Mutation trials on an antibody Fv designed against a cold shock domain-containing protein

The target was a cold shock domain-containing protein from Desulfovibrionaceae.

Target sequence: MRHEGEVSWFNERKGFGFITDDDGLELFVHYTEITRNGFQTLKPGERVSFEITDVERGPRAVDVRIPGEKTHGSFL

Starting Fv, numbered sequentially along each chain: VH: QVQLVQSGAEVKKPGASVKVSCKAFGYTFTKSYMHWVRQAPGQGLEWVGWINPKRGTTNYAQKFQGRVTMTRDTSISTAYMELSRLRSDDTAVYYCARGPYGARGLDIWGQGTMVTVSS VL: DIQMTQSPSSVSASVGDRVTIACRASESILALLNWYQQRPGKAPQLLIYAGDDLESGVPSRFSGSGSGTDFTLTINSLQPEDFATYYCQQVFGKAYTFGGGTKLEIK

Computed backbone of the complex, before any changes:
């Protein structure tokens, strides 16, 4: 099930950040879950779509994508 | 100018409940999580939980699950923490603290509210 | 919950000393660790977030390092106002647990 939200914070050097979904749930995101052309990074305020997985360490955003962005293969 | 102002000290008997308030000034209340952290006399900091003031969703430490309720009133920029079935070991200073998005750290703290539970 | 172990529980030092405080997580928390200072009778204050990022207004004599499970806070050239208790906090897990604290006392 896909959810939508807004990037709250992302540290490029450390490779992680947080997304706040449209229901106000804060979700950890690791850069390896970001699907977009170019560098796997996010900027505060970007709209994103994702799936949520609930693991022992709390909810995580996985398969994070920018709605409307076209991707050509994995990282083209 | 950004500050959190908490309600005054409380003295309670075991088995009672307490509700502490935390009023926010100088920022958009709904754009930061509100955390509650307690500190027993002479002891360290203990995280109680957070509330998302925009949605009212909460996350509590397992130790407090079933005894703590965090709420807010966005019309007056105020968060609340209610702790029920009080025990003497709940005696502590209770702080509210703002985190812009919980993980970045608690950058603004209230002055603390002493809650004393005496048998 | 992720357990946070601080060491030492107290340290005695002189003005001008270099002091290092350790914090260990029971499992990897990446760099999702914050440091706080609490002066006697005051609320805590944020010093460092995300392991090594200095909060605005905090003196540059404070620094953080580490990732994974082992973290340190270093105070270079200790000042009189630095005598306080220091806490680490992980913000990776579901519960945002604090370390037990390290009291820094004047020698």
């Amino acid at each position: 099930m896909r959810h939508e939200g807004e990037v709250s914070w992302f540290n490029e050097r450390k490779g992680f950040g947080f997304i706040t979904d449209d229901d106000g749930l804060e979700l950890f995101v690791h850069y390896t879950e970001i699907t977009r052309n170019g560098f796997q990074t996010l900027k505060p305020g970007e709209r994103v779509s994702f799936e949520i997985t609930d693991v022992e360490r709390g909810p995580r955003a996985v398969d994070v994508r920018i709605p409307g962005e076209k991707t050509h293969g994995s990282f083209l | 100018q950004v500050q959190l102002v908490q309600s005054g000290a409380e003295v309670k008997k075991p088995g009672a409940s307490v509700k502490v308030s935390c009023k926010a000034f100088g920022y958009t209340f709904t754009k930061s999580y509100m955390h509650w952290v307690r500190q027993a006399p002479g002891q360290g900091l203990e995280w109680v939980g957070w509330i998302n003031p925009k949605r009212g969703t909460t996350n509590y430490a397992q130790k407090f699950q079933g005894r703590v309720t965090m709420t807010r009133d966005t019309s007056i920029s105020t968060a609340y923490m209610e702790l029920s079935r009080l025990r003497s070991d709940d005696t502590a200073v209770y702080y509210c603290a703002r985190g812009p998005y919980g993980a970045r750290g608690l950058d603004i703290w209230g002055q603390g509210t002493m809650v004393t539970v005496s048998s | 919950d992720i357990q946070m172990t601080q060491s030492p529980s107290s340290v005695s030092a002189s003005v001008g000393d270099r002091v290092t405080i350790a914090c260990r997580a029971s499992e990897s928390i990446l760099a999702l660790l914050n440091w706080y200072q609490q002066r006697p009778g005051k609320a805590p204050q944020l010093l460092i977030y995300a392991g090594d990022d200095l909060e605005s207004g905090v003196p540059s004599r404070f620094s953080g390092s580490g990732s994974g499970t082992d973290f340190t806070l270093t105070i270079n050239s200790l000042q009189p106002e630095d005598f306080a208790t220091y806490y680490c906090q992980q913000v990776f897990g579901k519960a945002y647990t604090f370390g037990g604290g390290t009291k820094l006392e004047i020698k």

All structures were predicted, and the effect of each mutation was inferred from the computed interface rather than measured.

Trial 1 combined heavy Y33->H + light A31->S and ranked about level with the starting design, which remained the baseline. In CDR-H1, Y33 had rested against target E26 and hydrogen-bonded to the backbone of target G24 and E26, whereas the shorter histidine only grazed them. Light S31 in CDR-L1 kept the alanine's contact with target F16. Heavy R104 gained a contact with target W9, possibly offsetting the losses.

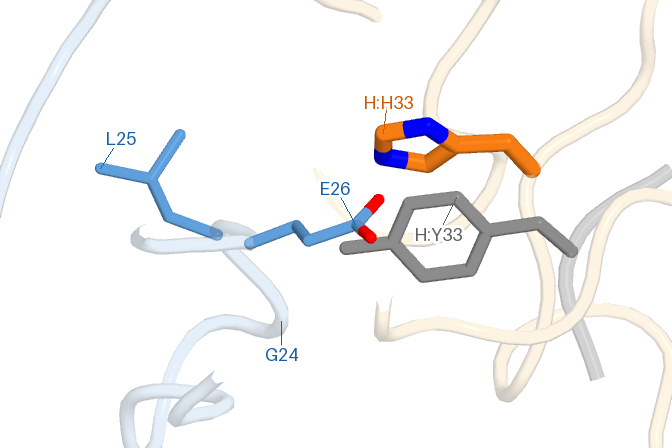
Heavy Y33->H beside target G24, L25 and E26, with the old side chain in gray, the new one in orange and target residues in blue. Only one of the repeated predictions is pictured each time, with dashes for its possible hydrogen bonds; only those that persist from model to model count as bonds in the text.

In trial 2, light A31->F + light L32->R was predicted to weaken binding. Both CDR-L1 residues had lain against target F16, and L32 also met target F18 and F28. The variant could not be placed reliably. Crowding or a charge on this aromatic patch may have been responsible, but the mutations were not tested separately.

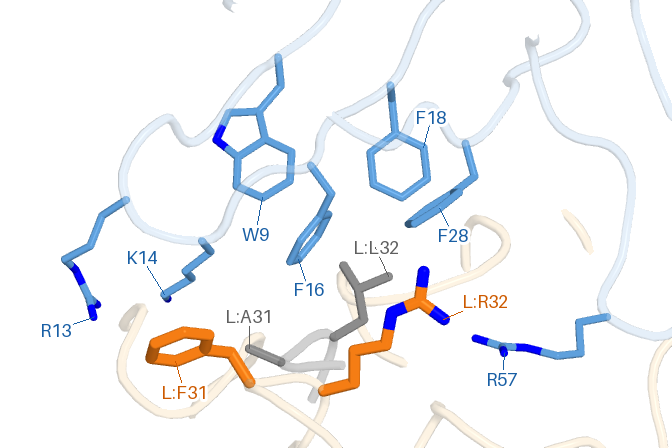
Light A31->F + light L32->R, with target residues including F16, F18 and F28.

Trial 3, heavy T57->H + heavy Y101->N, left the ranking essentially unchanged. Neither residue at heavy position 57 in CDR-H2 made a steady contact. In CDR-H3, Y101 had touched target S8, while N101 met target E26. The pose shifted, and heavy Y33 and N52 lost their hydrogen bonds to the backbone of target E26 and G24, respectively. Neither mutation was kept.

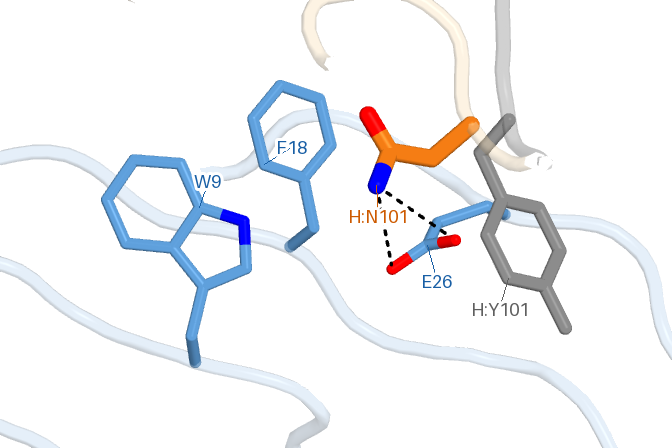
Heavy Y101->N near target W9, F18 and E26, with the old binder superimposed on the new pose.

For trial 4, light E27->R + light L32->W, the predicted effect was strongly negative. E27 in CDR-L1 had formed a salt bridge with target R57, and L32 had fitted against the target's phenylalanines. No dependable pose emerged. Arginine would plausibly repel target R57, and tryptophan may have been too large for the leucine's place.

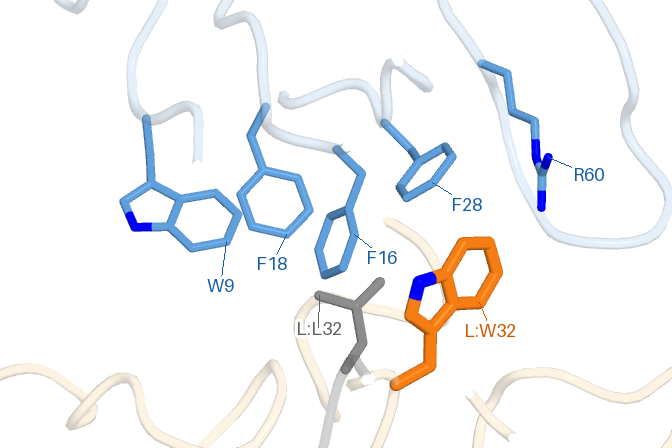
Light L32->W with target W9, F16, F18, F28 and R60.

Trial 5 introduced light G93->L, with no appreciable change in predicted binding. The CDR-L3 glycine had only brushed target R57, and leucine supplied a side chain to lie against it. However, heavy Y33 lost its contacts with target E26, and heavy Y101 left target S8, perhaps cancelling the gain. The baseline stood.

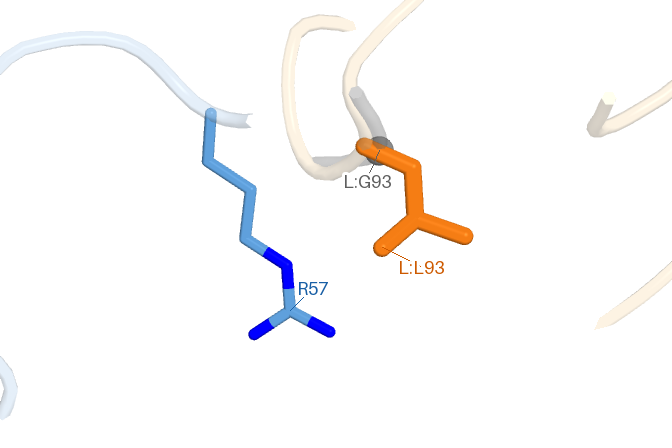
Light G93->L beside target R57, with the old binder superimposed on the new pose.

Light S28->E, in trial 6, ranked alongside the baseline and was not retained. The CDR-L1 serine had made only marginal contact with target R57, and glutamate found no steady partner. An additional negative charge in that neighborhood was evidently not enough to create a salt bridge.

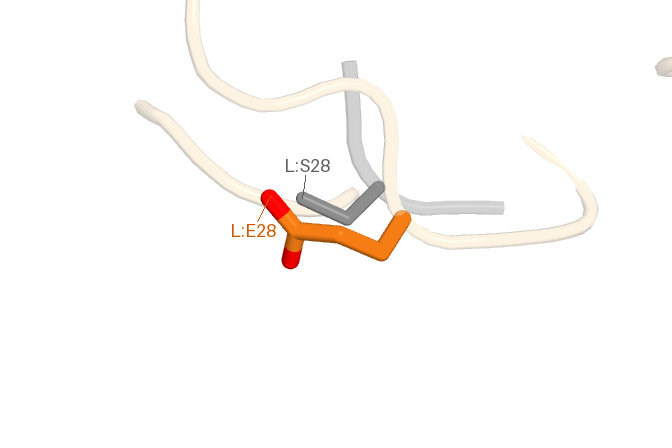
Light S28->E, with no target residue close enough to be drawn.

Trial 7 paired heavy N52->L + light F92->D, and the predicted effect was neutral. In CDR-H2, leucine exchanged a hydrogen bond to the backbone of target G24 for packing against target G24 and L25. In CDR-L3, F92 had leaned on target R57 and R60, and aspartate formed salt bridges with both. The cost of stripping water from these charges may have offset their attraction. The pair was not kept.

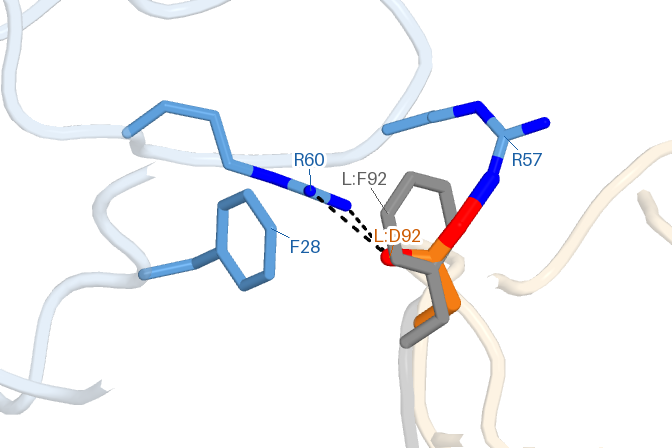
Light F92->D with target F28, R57 and R60.

In trial 8, light A50->W + light G51->Q ranked lower than the baseline. In CDR-L2, the backbone of A50 had hydrogen-bonded to target K14, which G51 also touched lightly. The variant's placement was too uncertain to assign contacts. Larger side chains may have crowded the lysine or distorted the loop.

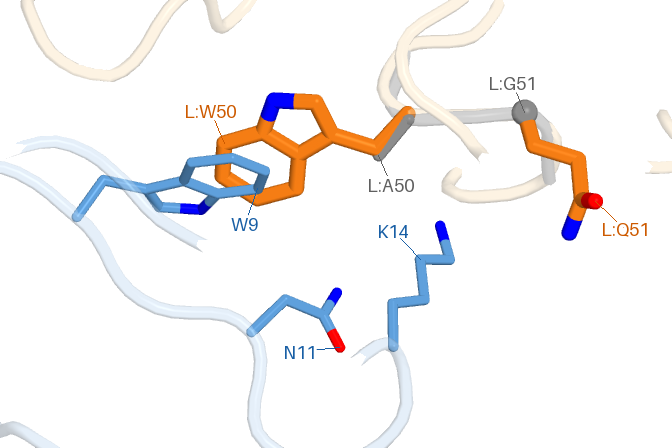
Light A50->W + light G51->Q near target W9, N11 and K14, with the variant superimposed on the earlier pose.

Trial 9 tested heavy R55->S, which made little difference to the ranking. The CDR-H2 arginine had lain along target D23 and G24 and hydrogen-bonded to the D23 backbone. Serine scarcely reached D23, while the backbone of heavy A103 gained a hydrogen bond to target E26. The arginine thus appeared dispensable, although the baseline was left unchanged.

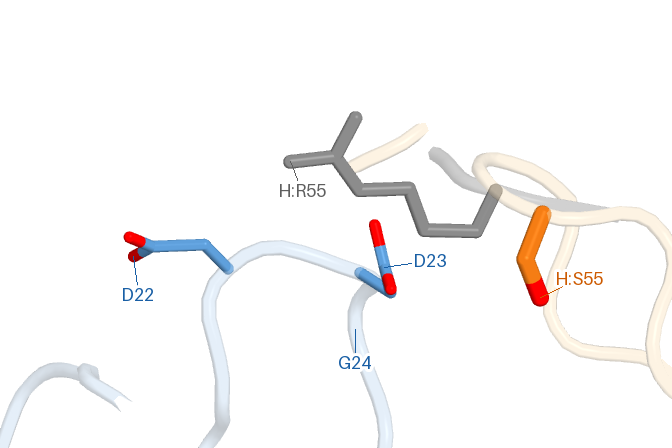
Heavy R55->S beside target D22, D23 and G24.

Trial 10, heavy N52->V + heavy R55->S, was predicted to strengthen binding and became the baseline. Valine sat against target G24, replacing the asparagine's hydrogen bond, and S55 again only skimmed target D23. Because the serine alone had been neutral, the gain pointed to valine, at least alongside S55. Glycine leaves the target backbone exposed, and a compact nonpolar side chain may cover it without the cost of burying an amide.

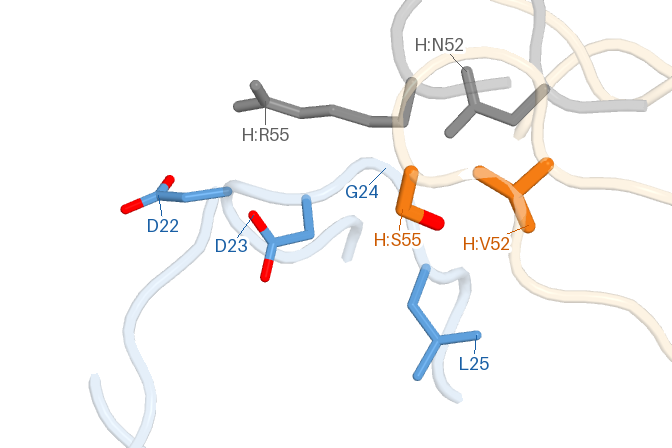
Heavy N52->V + heavy R55->S with target D22, D23, G24 and L25.

In trial 11, heavy M34->I + light D53->S ranked higher, and both mutations were carried forward. Heavy position 34 in CDR-H1 had no steady target contact before or after, and the CDR-L2 serine gave up a salt bridge with target K14. Light A31, A50 and D52 also lost contacts with target F16, K14 and R13, respectively, while heavy Y101 gained a hydrogen bond to the backbone of target G24. These changes, mostly losses, did not readily explain the result.

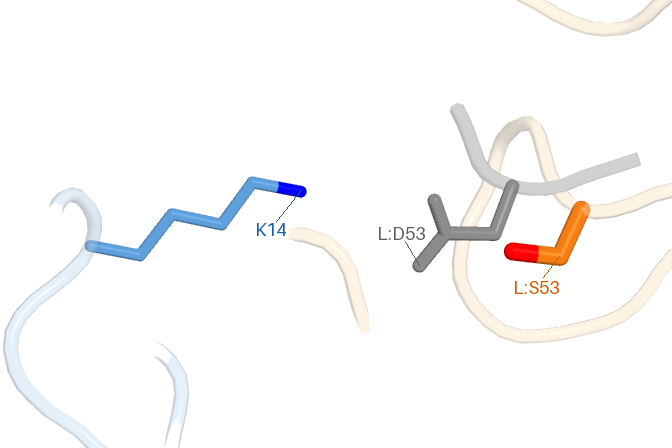
Light D53->S beside target K14.

Trial 12 introduced heavy V52->D + heavy G102->P and was predicted to weaken binding greatly. V52 had covered target G24, and the backbone of G102 in CDR-H3 had hydrogen-bonded to target W9 and E26. The variant had no reliable pose. Proline lacks an amide hydrogen and restricts the backbone, while aspartate would bring a charge near the acidic target D22 and D23, so either could have been costly.

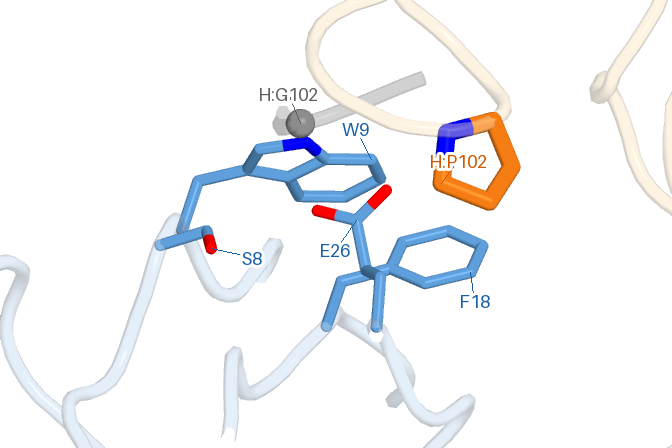
Heavy G102->P near target S8, W9, F18 and E26, with the variant superimposed on the earlier pose.

With heavy V52->Y + light L30->V, trial 13 ranked far lower. Tyrosine still met target G24, but heavy K54 lost contact with target D23, and heavy Y101 lost its packing against target T20 and its hydrogen bond to G24. In CDR-L1, L30 had spanned target F16 and F28, whereas the shorter valine reached only F16. Regained contacts at light A31 and D52 did not compensate. Excess bulk at one site, insufficient reach at the other, or both could account for the drop.

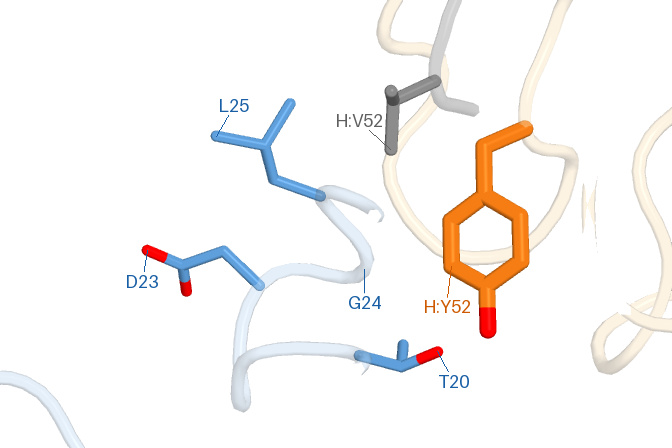
Heavy V52->Y with target T20, D23, G24 and L25.

For trial 14, heavy T57->R + heavy A103->R, the predicted effect was positive, and the pair entered the baseline. Heavy R57 reached target L25, where threonine had made no steady contact. Heavy R103 in CDR-H3 preserved the alanine's contact with target F18 and replaced its backbone hydrogen bond to target E26 with a salt bridge. Arginine's long stem and positive tip seemed suited to this mixed hydrophobic and acidic surface, though neither mutation could be credited alone.

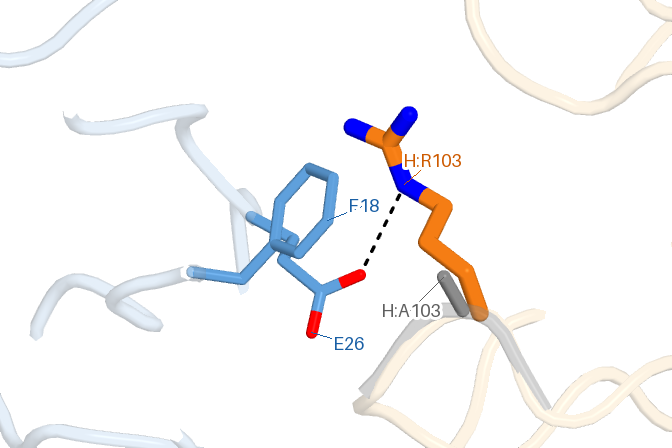
Heavy A103->R beside target F18 and E26.

Trial 15 combined heavy K54->N + heavy G102->H and ranked much lower than the baseline. K54 in CDR-H2 had hydrogen-bonded to the backbone of target D22 and lain against D23, while G102 had bonded through its backbone to target W9 and E26. The new contacts could not be established with confidence. As in trial 12, the loop may have needed glycine's small size or flexibility, but losing the lysine could also have mattered.

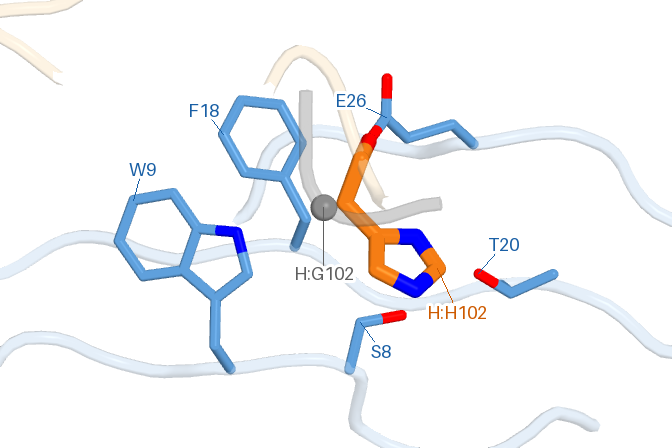
Heavy G102->H with target S8, W9, F18, T20 and E26.

In trial 16, heavy Y33->K + light E27->W was predicted to weaken binding substantially. Lysine formed a salt bridge with target E26 but lost the tyrosine's hydrogen bond to that residue's backbone. Tryptophan lay against target R57 without the glutamate's salt bridge. Heavy K54, heavy Y101 and light F92 also lost contacts, although light L32 and D52 gained some. Since heavy R103 already paired with target E26, another positive charge there may have added little to set against the losses.

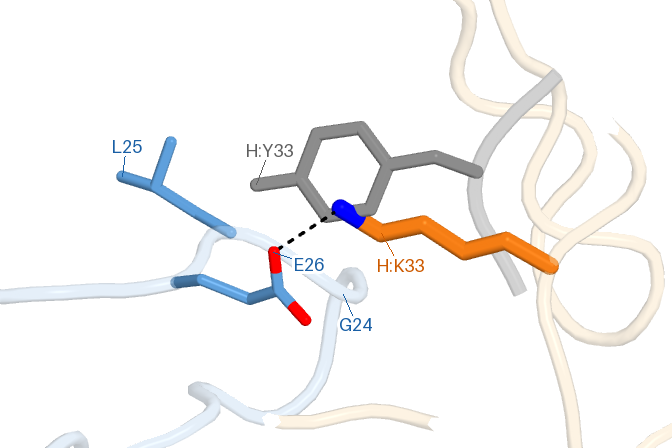
Heavy Y33->K beside target G24, L25 and E26.

Trial 17 tested heavy G105->A, which ranked higher and was kept. Neither residue at this CDR-H3 position contacted the target steadily, but the neighbors rearranged. Heavy R104 took over from heavy R103 both the contact with target F18 and the salt bridge with target E26. Heavy G102 lost its hydrogen bond to target W9, and light A31 gained contact with target K14. Alanine permits fewer backbone conformations than glycine and may have acted by reshaping the loop.

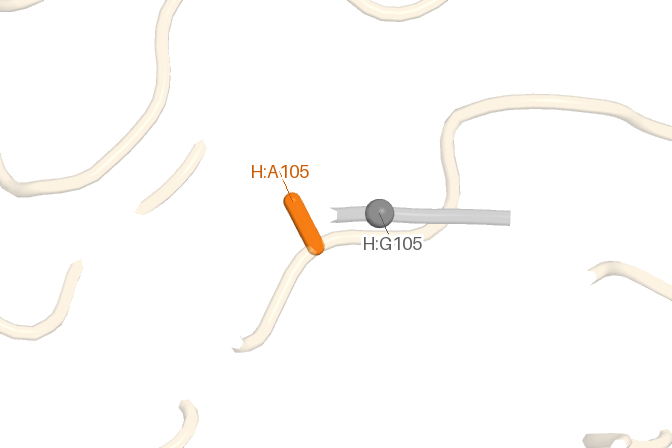
Heavy G105->A, with no target residue close enough to be drawn.

The best design was that of trial 17, carrying heavy M34->I + N52->V + R55->S + T57->R + A103->R + G105->A together with light D53->S. It ranked far higher than the starting design, and its interface was predicted with confidence.

Final sequence: VH: QVQLVQSGAEVKKPGASVKVSCKAFGYTFTKSYIHWVRQAPGQGLEWVGWIVPKSGRTNYAQKFQGRVTMTRDTSISTAYMELSRLRSDDTAVYYCARGPYGRRALDIWGQGTMVTVSS VL: DIQMTQSPSSVSASVGDRVTIACRASESILALLNWYQQRPGKAPQLLIYAGDSLESGVPSRFSGSGSGTDFTLTINSLQPEDFATYYCQQVFGKAYTFGGGTKLEIK

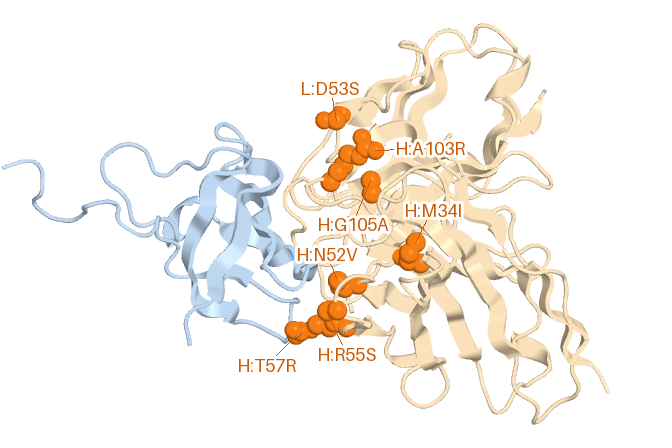
The whole final complex, with the target in pale blue, the binder in pale orange and side chains that differ from the start as orange spheres.

Overall, the predictions favored a binder that covered the target's aromatic patch of F16, F18 and F28 with medium-sized aliphatic side chains, here light L30 and L32, with light F92 also against F28. They favored surrounding target E26 with complementary partners: heavy Y33 for its backbone, the backbone of heavy G102 for a further hydrogen bond, and a CDR-H3 arginine that paired with its charge while lying on target F18. Along target D22 to L25, the preferred arrangement was a compact nonpolar residue at heavy position 52, supported by heavy W50, K54, S55, R57 and Y101. At the edges, acidic light E27 and D52 met target R57 and K14, respectively. Alanine at heavy position 105 was favored without any steady contact of its own.

The predictions argued against charge or great bulk at light position 32, enlarging light positions 50 and 51, shortening light L30, replacing light E27 or heavy G102, lysine at heavy position 33, and aspartate or tyrosine at heavy position 52. Each of these cautions came from paired mutations, so the responsibility of any single residue remained an inference.